Q: The target is a nitroreductase from Thiomonas.

Target sequence: MASVIRKAVLDRGEVITQARTTQQRRCECRKAMRLDARGLVTSAPGCSGASRPWCWPPPSISCGTGLNDGLLLSGQASIRISTLSICPNAPEYMDDFDTADGTLELIRKRQQTSPKRLVAPGPTSEQVQTLFEAAAQAPDHGLILPWRFVRVSEAARGQLGEAFAAALLERDPQATAQQLQNARDKAQRAPFLALAIVEMQGKNPDIPVAERFVSLGCALQNMLLMAHAQGFGAGLVSGQAMQSLALRTLFGLEAHEQAVCFIATGTVKTAKASRNRPSPDVFVRTL

Starting binder: SFLEEILRRVEMSKALLRAGRDPAAYRLQRRTYNLYRANGGDEETLAAMRDFIGDTAEIIAAAQ

A: However plausible, the structures and binding effects here are predictions, not measurements.

Q: The first candidate is G20V. The binder's G20 sits in a loop, its backbone hydrogen-bonded to target R26. What does valine do?

A: This candidate is expected to be a far weaker binder. No reliable placement on the target emerges. The loop may need a backbone shape that glycine adopts easily and branched valine resists.

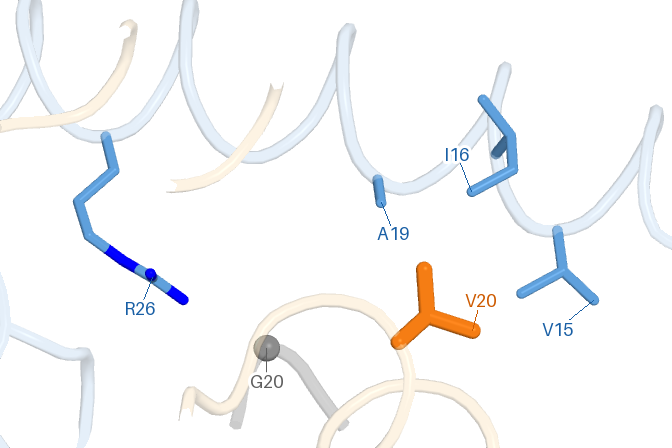
G20V is overlaid on the parent's pose near target V15, I16, A19 and R26, with the old residue gray, the new orange and the target's blue. In every panel, a dashed line is a polar contact in that particular model; the description keeps to bonds found in a majority of the models.

Q: What about E44L, in the binder's third helix, where glutamate rests against target R6?

A: Predicted binding is about the same. The binder sits differently, but leucine still meets R6, suggesting that this contact does not require a negative charge.

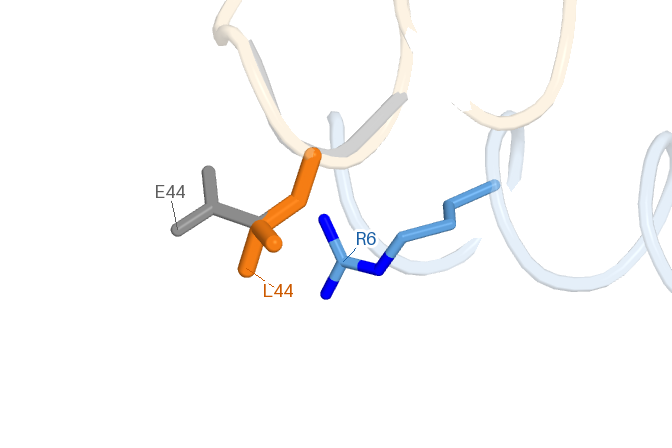
E44L is shown beside target R6, with the parent overlaid on the new pose.

Q: Next come R30K in helix 2 and I60A in helix 3, together. Neither original residue touches the target consistently. What happens?

A: The pair leaves expected binding essentially unchanged. The pose differs, but neither replacement finds a lasting partner. The starting design remains the parent.

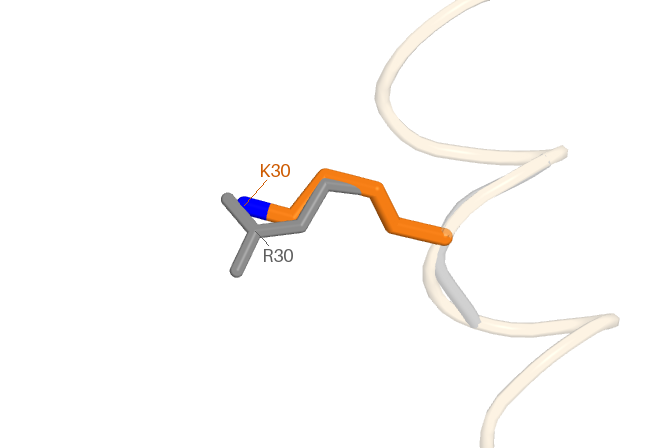
R30K is shown with the parent overlaid on the new pose and no target residue close enough to draw.

Q: In helix 3, D55 forms a salt bridge with target R12 and lies against target I16. How does D55E fare?

A: It is predicted to bind more tightly, and becomes the parent. Glutamate keeps the same partners in a different pose. Its extra methylene may let the charges pair more comfortably while the chain stays against I16.

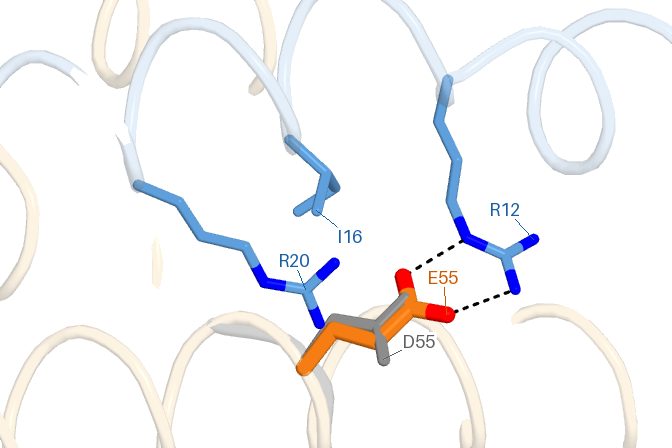
D55E appears with target R12, I16 and R20, the parent overlaid on the new pose.

Q: And A24L in helix 2 combined with I60V in helix 3? Neither position has a lasting target contact in the parent.

A: This is expected to be a much stronger binder, so both substitutions join D55E in the parent. L24 now packs against target L71, while V60 remains unengaged. The pose shifts: binder Y26 meets target Q127, and binder R30 lies against target F232 and hydrogen-bonds to target T267. Leucine plausibly reaches a hydrophobic surface that alanine cannot, helping to seat helix 2, but neither substitution is tested alone.

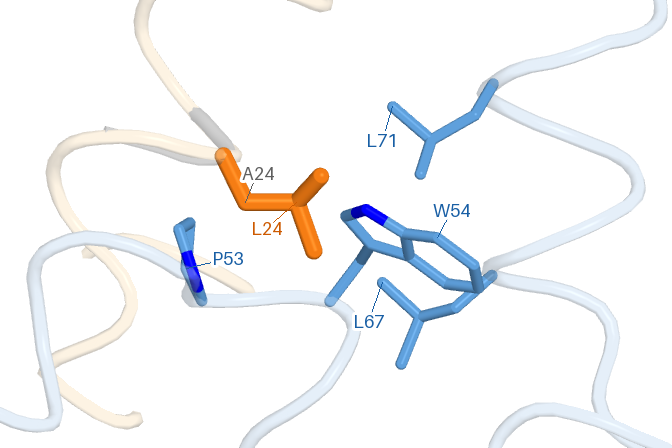
A24L appears with target P53, W54, L67 and L71, the parent overlaid on the new pose.

Q: Binder F52 touches target V9, R12 and I16, and binder E55 touches I16 and pairs with R12. What follows from F52I plus E55D?

A: The candidate is predicted to bind far more weakly, and has no dependable pose. Isoleucine may cover less of the target than the aromatic ring, and aspartate reverses an earlier gain. Their shares of the loss cannot be separated.

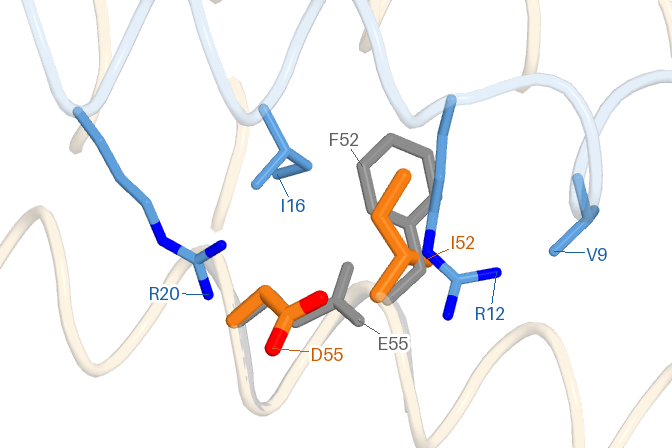
F52I and E55D are overlaid on the parent's pose beside target V9, R12, I16 and R20.

Q: What does A57E do in helix 3, where alanine just grazes target T124?

A: A much weaker binder is expected. Glutamate finds no stable partner, the pose shifts, and binder Y26 and R30 lose target Q127 and F232, respectively. A larger, charged side chain may not fit here with helix 2 seated.

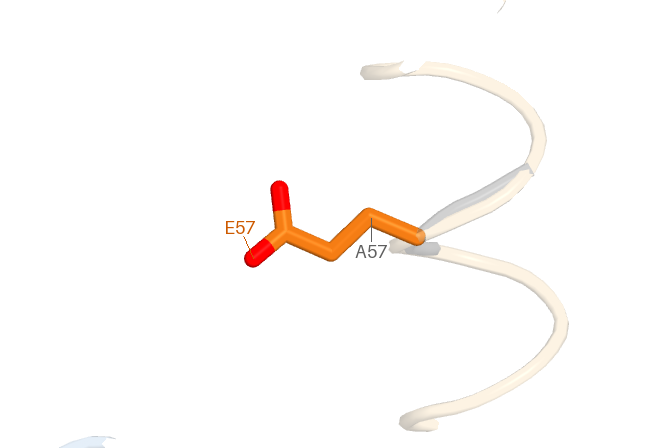
A57E is shown with the parent overlaid on the new pose and no target residue close enough to draw.

Q: R9, in the binder's first helix, has no regular target partner. How does R9Q compare?

A: It is predicted to bind about as tightly as the parent, which stays. Glutamine is likewise unengaged, although binder Y36 picks up target I5. The positive charge seems dispensable.

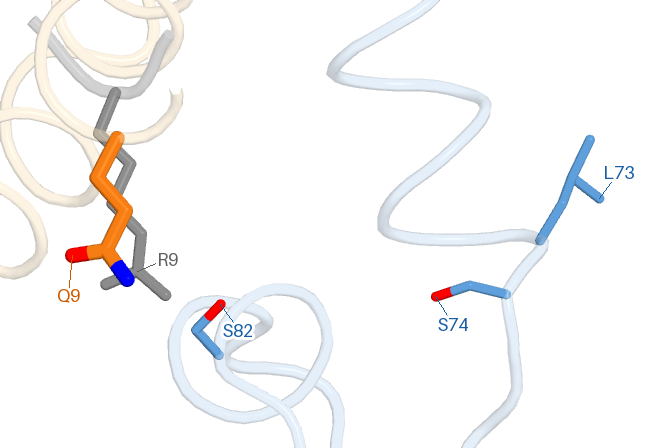
R9Q is shown with target L73, S74 and S82.

Q: Another candidate pairs P23H in helix 2 with A63L in helix 3. P23 lacks a lasting contact, and A63 only brushes target Q23 and R30. What is the result?

A: Expected binding hardly moves, and neither substitution is kept. H23 stays free of steady contacts, while L63 rests on target Q23 and R26, with a backbone hydrogen bond to target R30. Added contact near the binder's end may simply contribute little.

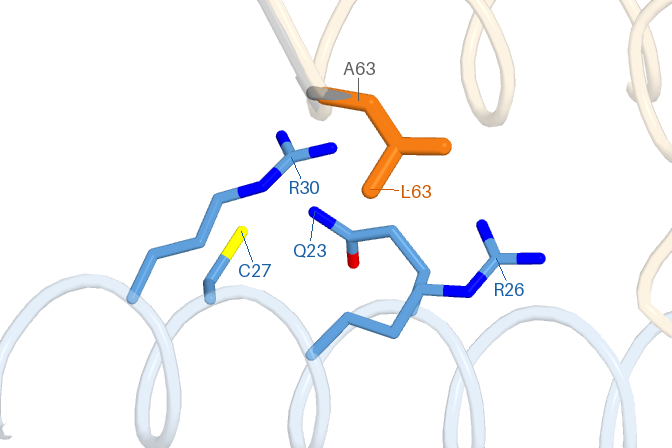
A63L is shown with target Q23, R26, C27 and R30.

Q: In helix 3, T45 nestles against target I5 and R6 and hydrogen-bonds to the latter. What about T45R?

A: This one is predicted to bind much more weakly. The binder adopts another pose, with R45 touching target I16 and A19 and hydrogen-bonding to their backbone. A long, positive side chain probably suits threonine's small site beside R6 poorly, through both crowding and repulsion.

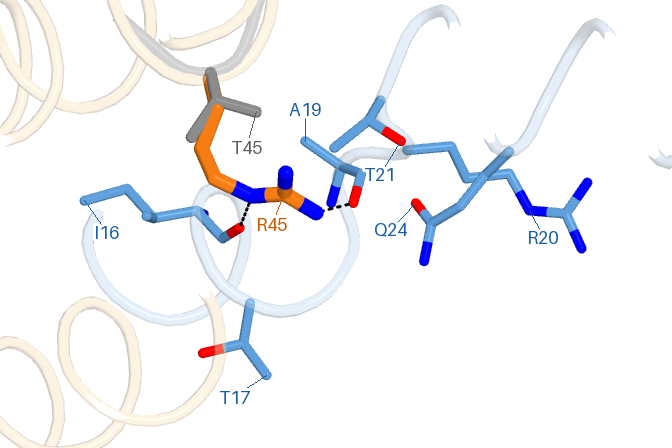
T45R appears with target residues including I16, A19 and R20, the parent overlaid on the new pose.

Q: Back at binder F52, which lies across target V9, R12 and I16, what does F52M do?

A: Predicted binding is comparable, and the parent keeps F52. Methionine retains V9 and R12 but loses I16, while binder K14 gains contact with R12. A flexible hydrophobic chain can apparently stand in for the ring.

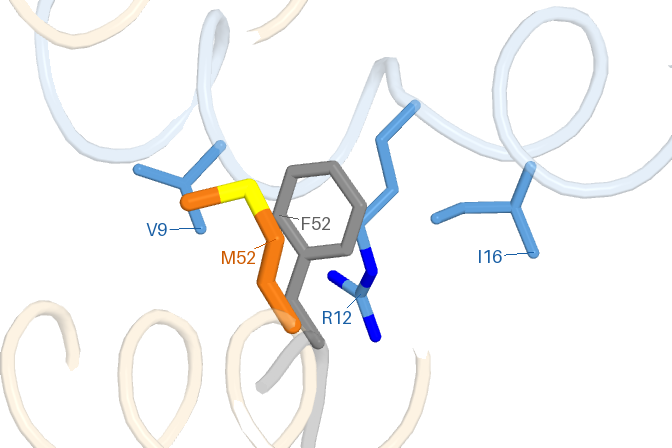
F52M is shown with target V9, R12 and I16.

Q: And R9S, at the helix 1 position where arginine has no persistent contact?

A: It is expected to be a far weaker binder. Serine makes no lasting contact either, yet the pose shifts, separating binder Y26 from target Q127 and binder R30 from target F232. Contacts at position 9 do not explain this. Since glutamine is tolerated, serine's shortness or lower helix propensity may matter more than the lost charge.

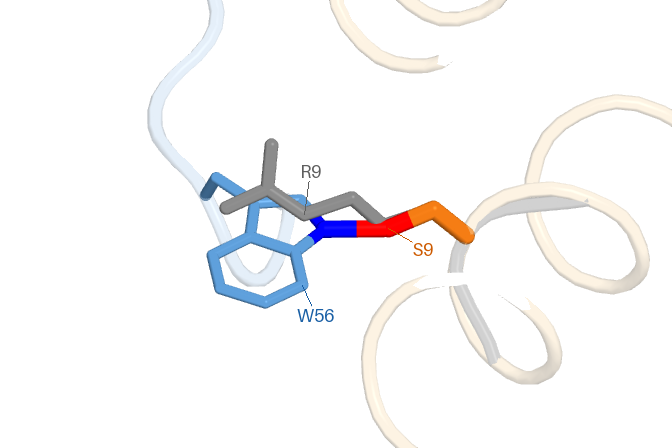
R9S appears with target W56, the parent overlaid on the new pose.

Q: L3 in helix 1 touches target M1 and I5, and L24 in helix 2 touches target L71. How do L3D and L24R fare together?

A: With both, the design is predicted to bind far more weakly. D3 still touches M1 and I5, but R24 loses L71. In the shifted pose, binder Y36 and A48 reach target I5 and L10, while binder Y26 and R30 let go of target Q127 and F232. Charges are probably poor replacements for leucine against these nonpolar surfaces, though either substitution could dominate.

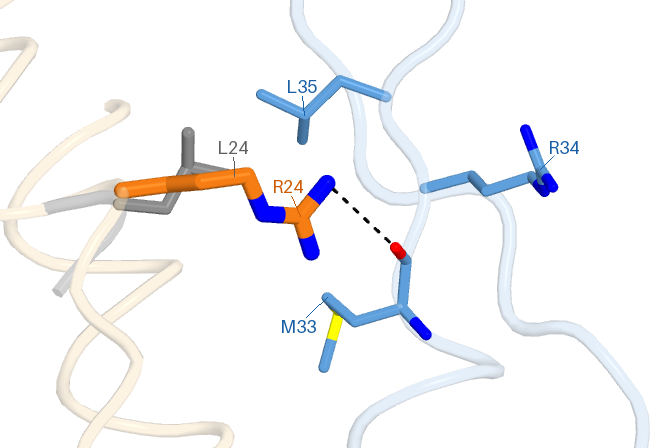
L24R appears with target M33, R34 and L35, the parent overlaid on the new pose.

Q: What about R21Q, in the loop after helix 1, where arginine has no steady hold on the target?

A: A weaker binder is expected, so the parent stands. Glutamine also lacks a partner, and the pose shifts. The contacts offer no clear explanation.

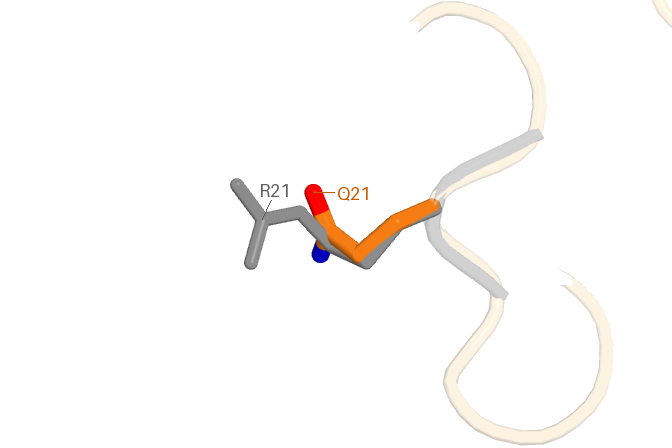
R21Q is shown with the parent overlaid on the new pose and no target residue close enough to draw.

Q: Which design comes out best overall?

A: The one carrying A24L, D55E and I60V, which is predicted to bind much more tightly than the starting design, with a confidently modelled interface.

Its sequence: SFLEEILRRVEMSKALLRAGRDPLAYRLQRRTYNLYRANGGDEETLAAMRDFIGETAEIVAAAQ

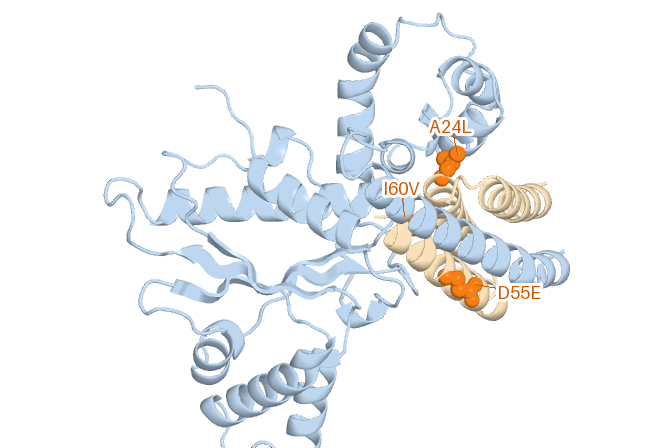
The whole complex shows the target in pale blue, the binder in pale orange, and A24L, D55E and I60V as orange spheres.

Q: What does this target want from a binder?

A: The predictions favor hydrophobic cover for the target's N-terminal stretch, from M1 to A19. Binder L3, I6, L7, V10 and L17 supply it from helix 1, and A48, M49, F52 and I59 from helix 3, with methionine acceptable at 52. Acidic binder residues D42, E55 and E58 pair with target R6, R12 and R20, respectively, and glutamate is preferred to aspartate at 55.

They also favor an engaged helix 2: leucine at 24 against target L71, tyrosine at 26 against target Q127, and arginine at 30 against target F232 and T267. Losing the Q127 and F232 contacts repeatedly accompanies much weaker predicted binding.

In the binder, the predictions argue for keeping G20, R21 and the small, polar T45. They disfavor glutamate at 57, serine at 9, F52I combined with E55D, and charged replacements for L3 and L24 together. Even positions without a target contact deserve care, and extra contacts alone do not ensure tighter predicted binding.